A protein surface that mixes acidic, basic and nonpolar side chains poses a problem of placement, because a binder must cover the nonpolar patches while finding partners for any charges it takes out of water. The site studied here, on the GntR-family transcriptional regulator YhcF from Bacillaceae, presented such a mixture across helices, strands and loops. All structures and binding outcomes described below were computed, and none was measured.

Target sequence: MTPSFNDDQTIYRQIAHGIENQILGHVFNAEDKLPSLREQALELEVNINTITKSYNVLLDEELIEKRRGLGFFVTSTAYQAILSKRRRQFFETVVPRIKKDMSLLQIETEELVKALIHEQEK

Starting nanobody (VHH) sequence: QVQLVESGGGLVQPGGSLRLSCAASGIGNYIYRAGWYRQAPGKQRELVARSSEFAPPKYADSVKGRFTISRDNDKSTVYLQMNSLKPEDTAVYYCNIEILDAETEDIVDSWGQGTQVTVSS

Structure prediction before any mutation:
Amino acid sequence: MTPSFNDDQTIYRQIAHGIENQILGHVFNAEDKLPSLREQALELEVNINTITKSYNVLLDEELIEKRRGLGFFVTSTAYQAILSKRRRQFFETVVPRIKKDMSLLQIETEELVKALIHEQEK
Amino acid sequence: QVQLVESGGGLVQPGGSLRLSCAASGIGNYIYRAGWYRQAPGKQRELVARSSEFAPPKYADSVKGRFTISRDNDKSTVYLQMNSLKPEDTAVYYCNIEILDAETEDIVDSWGQGTQVTVSS
């Protein structure tokens, strides 16, 4: 059974994004070894070429590195690079989208702030 | 085996332009990175330009604004457009292609034989 994928991105980008989340969440830390291409293909039930492309995204962004004969490893700069990229994307893309929706839905800034700091208990 | 054939080198006057091509054959795997390196007599080989599928191209400082790397994945070809050429650009230019091989899970690279670029009045 595959993980939750959606139609917003290609599958290989969603896989790469998921690995970035695992780095941000400290599931993988600097110098940690990632699963092999084959292991990921089996676990995620996707074509190995899709995994290869996902890992190439991470390699191109220097978030992981290939150590010949040893596997793929998280780089020492990955965490900060991902954090910086995701913060930039948040303020450049997510915030404007939120502001547009707030205007259409007539939501005031104070109303949003109250919702953000008032979490429902479960 | 991957085979790389560079073309487009030659003799050109300062301020002129050349376009280098690197045609790759024997590729049954995913091209990870492609680039151009150069080596002038008595100097070490240096990166000129590198193209990646998912990252912006990188350029040596000495060529920024004058050189542009591009690739045509359908034709397995990498190009280097060289404008405003200077005598300091004189070198043998080498194509390099890195492939992530899904079977071995290793990155392997291949180099062309080189093409001479000479910028002289």

Residues were numbered sequentially along each chain, without an antibody scheme. In the starting model, the binder's CDR1 and CDR2 loops lay mainly against the target's helical stretch from T52 to D60, while CDR3 reached target residues including L37, K66 and F72. Each step applied one or two swaps to the best design so far.

## Step 1: L100A and E105R

With L100A and E105R in CDR3, the binder was predicted to fall far short of the starting design. Binder L100 had rested against target T52 and F72, and binder E105 had hydrogen-bonded to the backbone of target L37 and R38. The variant could not be placed reliably. Lost nonpolar bulk and reversed charge were both plausible causes, and neither swap was kept.

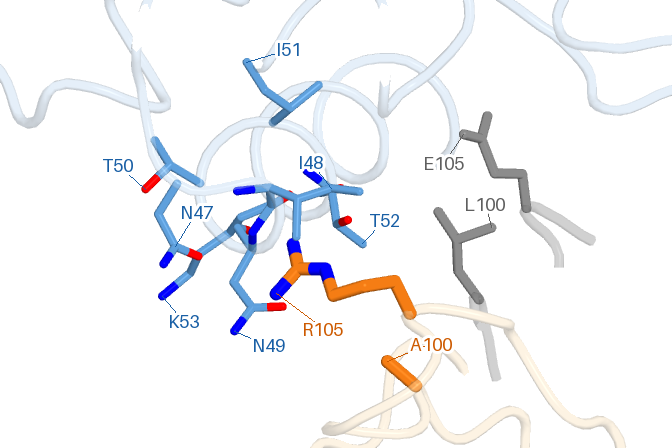
L100A and E105R laid onto the earlier pose near target I48, N49 and T52, with old side chains gray, new ones orange and target residues blue. The close-ups each come from a single predicted structure, whose polar contacts are dashed; some don't hold up in repeat predictions, and the text doesn't count them.

## Step 2: A55Y

With A55Y in CDR2, modelled binding was far weaker than for the starting design. Binder A55 had sat against target D60, and no dependable pose emerged with tyrosine. The ring probably needed more room than this position offered, and alanine stayed.

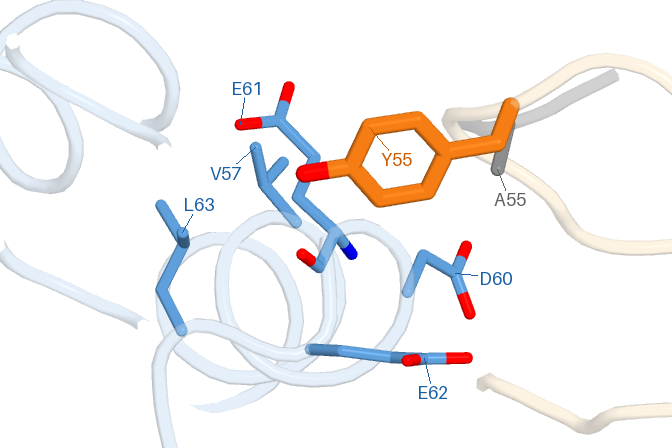
A55Y laid onto the earlier pose beside target D60, E61 and E62.

## Step 3: D106E

Once D106E was in CDR3, predicted affinity was higher, making this the best design so far. Like aspartate, binder E106 formed a salt bridge with target K66, lay against R68 and hydrogen-bonded to the backbone of G69. Elsewhere, binder Y30 and Y32 lost contact with target N56. The contacts did not explain the gain, although an extra methylene may have let the carboxylate reach its partners with less strain.

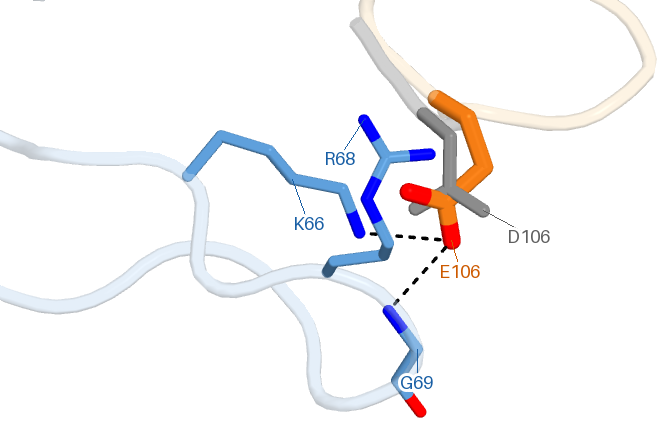
D106E beside target K66, R68 and G69.

## Step 4: G28S and A102V

Carrying G28S in CDR1 and A102V in CDR3, the modelled binder appeared to match the best design so far. Binder position 28 made no lasting contact as either residue. Binder V102 settled against target I48 and T52, which alanine had only grazed, but the pair brought no evident benefit and was dropped.

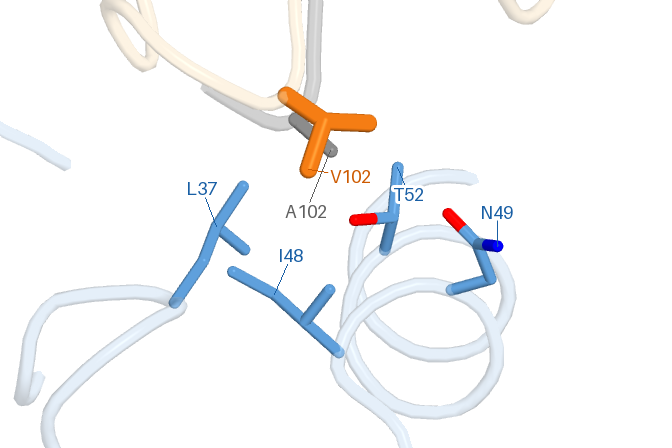
A102V near target L37, I48, N49 and T52.

## Step 5: Y32V and K58S

With Y32V in CDR1 and K58S in CDR2, computed binding was about the same as for the best design so far. Binder residue 32 shifted from target L59 and D60 to N56, and binder residue 58 lost its salt bridge with target E62. New hydrogen bonds from binder Y30 and E53 to target N56 may have compensated. Neither swap was carried forward.

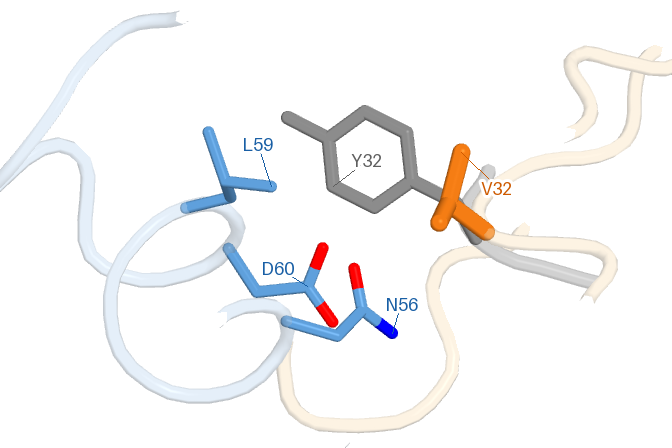
Y32V beside target N56, L59 and D60.

## Step 6: Y32L and E106D

Once Y32L and E106D were in the sequence, predicted affinity was lower, and both were discarded. Binder L32 touched target N56 as well as L59 and D60. Binder D106 kept the salt bridge with target K66 but no longer engaged R68 or G69. The decline agreed with the earlier preference for glutamate, though leucine may have contributed.

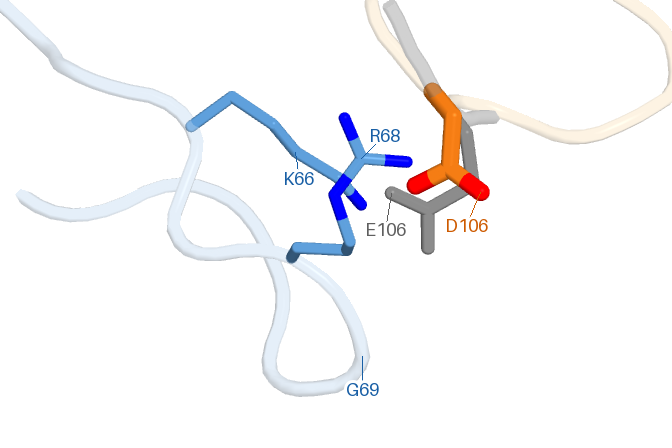
E106D beside target K66, R68 and G69.

## Step 7: E105Q and E106H

With E105Q and E106H in place, the binder was predicted to trail the best design so far by a wide margin. In that design, binder E105 and E106 formed salt bridges with target R38 and K66, respectively. The variant lacked both carboxylates, had no trustworthy pose and was set aside. This suggested that the basic patch needed acidic partners, without showing which mattered more.

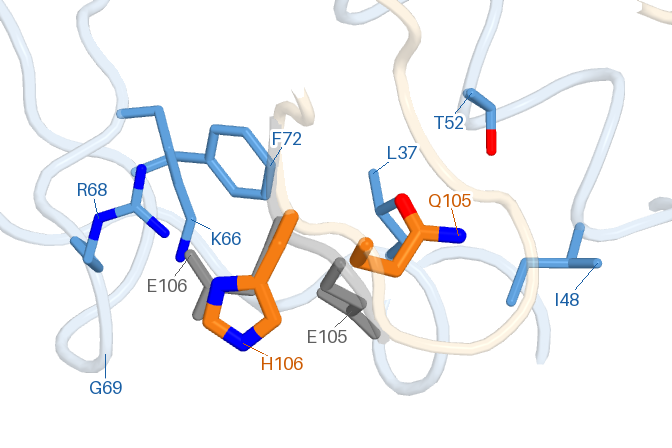
E105Q and E106H laid onto the earlier pose near target L37, K66, R68 and G69.

## Step 8: A55G and E106D

With A55G and E106D, modelled binding was weaker than for the best design so far, and neither was retained. Lacking a methyl group, binder G55 scarcely reached target D60. Binder D106 held on to target K66 and G69 but lost R68. The shorter acid again accompanied a decline, although its effect could not be separated from that of glycine.

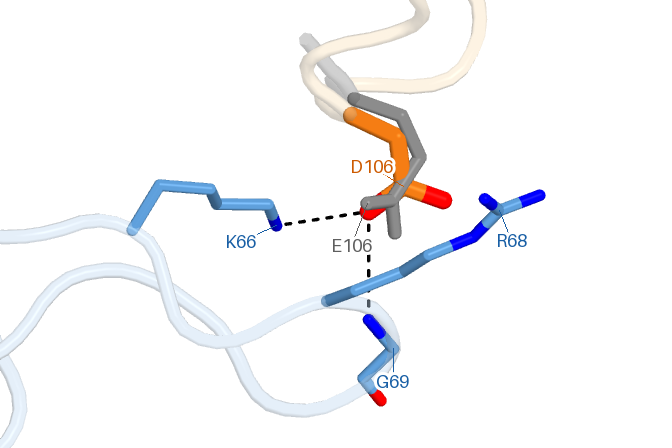
E106D with target K66, R68 and G69.

## Step 9: E105Y

Once E105Y was introduced, expected affinity was much lower. Binder E105 had paired with the charge of target R38 and hydrogen-bonded to the backbone of L37 and R38. A bulky, neutral phenol was probably a poor substitute for that carboxylate, but the variant's position was too uncertain to confirm this. Glutamate remained.

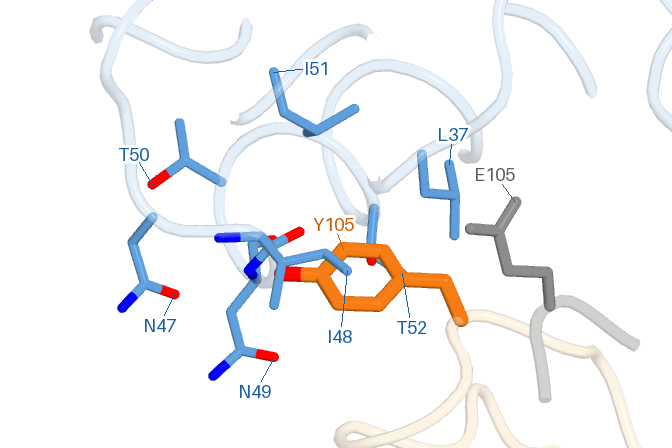
E105Y laid onto the earlier pose near target L37, I48 and T52.

## Step 10: R50Y and E53H

With R50Y and E53H in CDR2, the modelled binder greatly underperformed the best design so far. Binder R50 had only brushed target E62, and tyrosine found no stable partner. Binder H53 hydrogen-bonded to target D60 and lay against D60 and E61, but binder F54 lost its backbone hydrogen bond to D60, and A55 lost its contact there. The pair may have unseated the loop, and it was rejected.

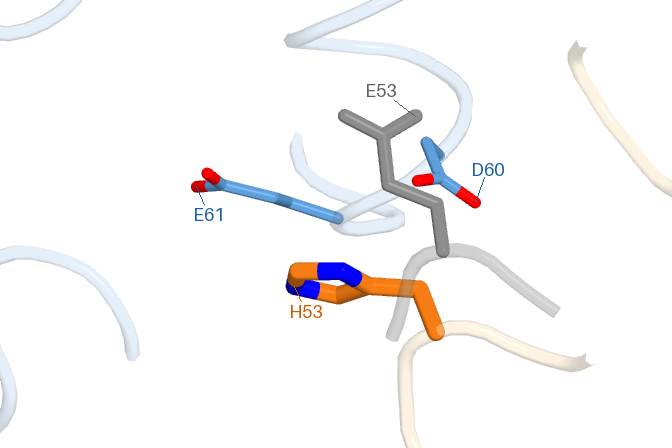
E53H beside target D60 and E61, with the old binder laid onto the new pose.

## Step 11: E106L

With E106L, computed binding was far weaker than for the best design so far. Leucine's side chain could supply neither the salt bridge to target K66 nor the hydrogen bond to G69, and no convincing pose was found. Together with the aspartate variants, this implied that charge mattered most at binder position 106 and reach came second. E106 was retained.

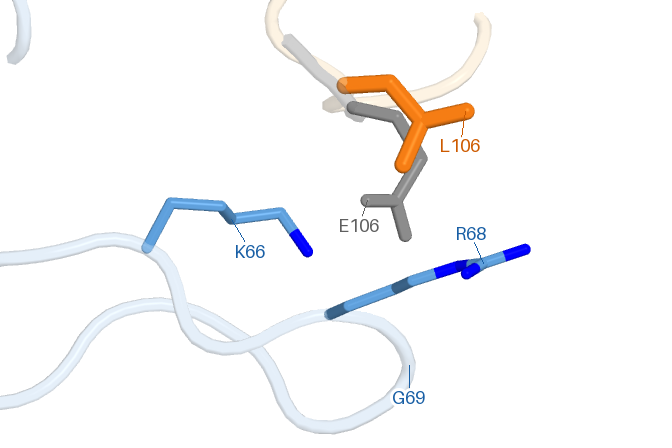
E106L beside target K66, R68 and G69.

## Step 12: Y30V and F54D

Once Y30V was in CDR1 and F54D in CDR2, predicted affinity was higher, and the variant became the best design so far. Binder position 30 had no persistent contact before or after. Binder D54 gave up the ring's contacts with target Y12, K53 and N56 but formed a salt bridge with R13. It stayed against target V57 and D60, despite sharing a negative charge with D60.

Meanwhile, binder I31 came to rest on target K53 and N56, binder R33 formed a salt bridge with target D60, and binder Y32 left target L59. The new charge pairs offered a plausible explanation, but neither swap was tested alone.

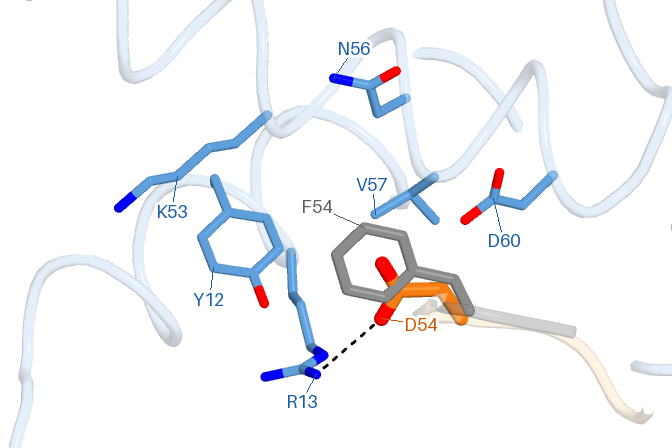
F54D among target Y12, R13, K53, N56, V57 and D60.

## Step 13: Y32L

With Y32L alone, the binder was predicted to fall far below the best design so far. Leucine touched target N56 and L59, whereas tyrosine by now had no regular partner. However, binder I31 lost target K53 and N56, and binder S52 lost target D60. Tyrosine, which was kept, may have supported its neighbours in this design, although valine had been tolerated alongside K58S in an earlier one.

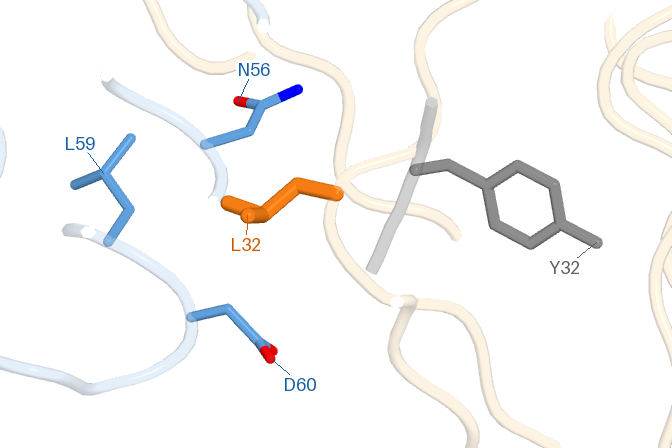
Y32L beside target N56, L59 and D60.

## Step 14: N29G and A102P

With N29G in CDR1 and A102P in CDR3, modelled binding was weaker than for the best design so far. Binder position 29 remained without a lasting contact, while P102 added target I48 to alanine's contact with T52. Binder V30 replaced I31 against target K53 and N56, and binder R33 lost its salt bridge with target D60. Glycine loosens a backbone and proline restricts it, so either could have shifted the loops. Both were dropped.

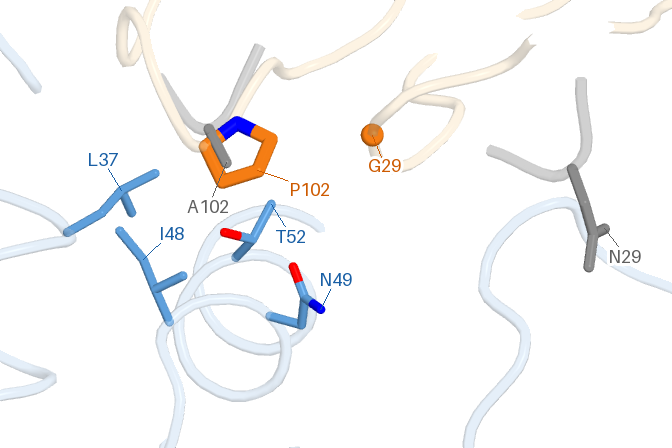
A102P and N29G shown with target L37, I48, N49 and T52.

## Step 15: S52R

Once S52R was in CDR2, expected affinity was essentially unchanged, and serine stayed. Binder R52 lay against target D60, as serine had, without forming a salt bridge. Binder D54 lost both its backbone hydrogen bond to target D60 and its close approach to that like charge, changes that may have cancelled.

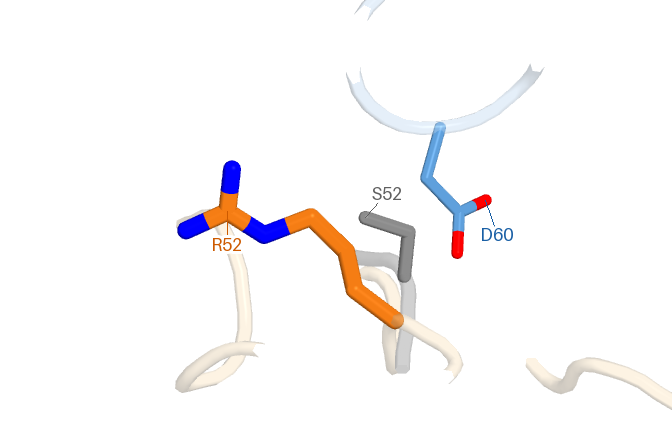
S52R beside target D60.

## The resulting design

The best design overall came from step 12 and carried Y30V, F54D and D106E. It was predicted to bind far better than the starting nanobody, with moderate confidence in the modelled interface.

Final sequence: QVQLVESGGGLVQPGGSLRLSCAASGIGNVIYRAGWYRQAPGKQRELVARSSEDAPPKYADSVKGRFTISRDNDKSTVYLQMNSLKPEDTAVYYCNIEILDAETEEIVDSWGQGTQVTVSS

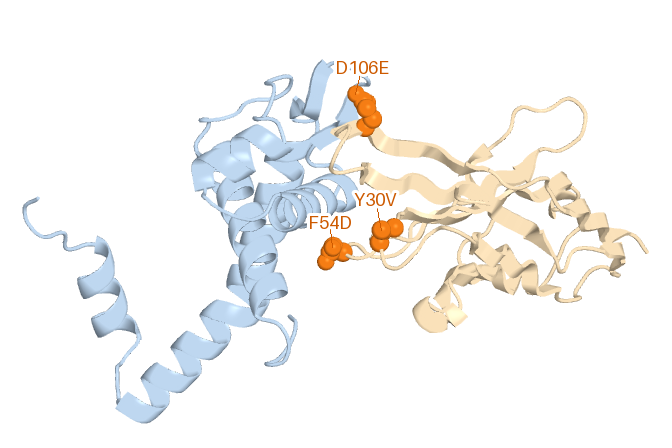
The final complex, with the target pale blue, the binder pale orange and the side chains changed by Y30V, F54D and D106E as orange spheres.

The predictions favored an acidic CDR3, with binder E105 at the backbone of target L37 and R38, and glutamate over aspartate at binder position 106, facing target K66. Binder L100 supplied nonpolar contact with target L37 and F72, although it was never varied alone. In CDR2, the preferred design had an acid at position 54 for target R13, a small alanine at 55, and backbone hydrogen bonds from 53 and 54 to target D60. In CDR1, it had nonpolar I31 against target K53 and N56, basic R33 paired with target D60, and tyrosine between the two.

The predictions argued against removing the binder's carboxylate at 105 or 106, placing a large ring at 55, or putting leucine at 32. Added contact at position 102 brought no evident reward, and swaps that gained contacts locally tended to fare poorly when neighbouring residues lost theirs.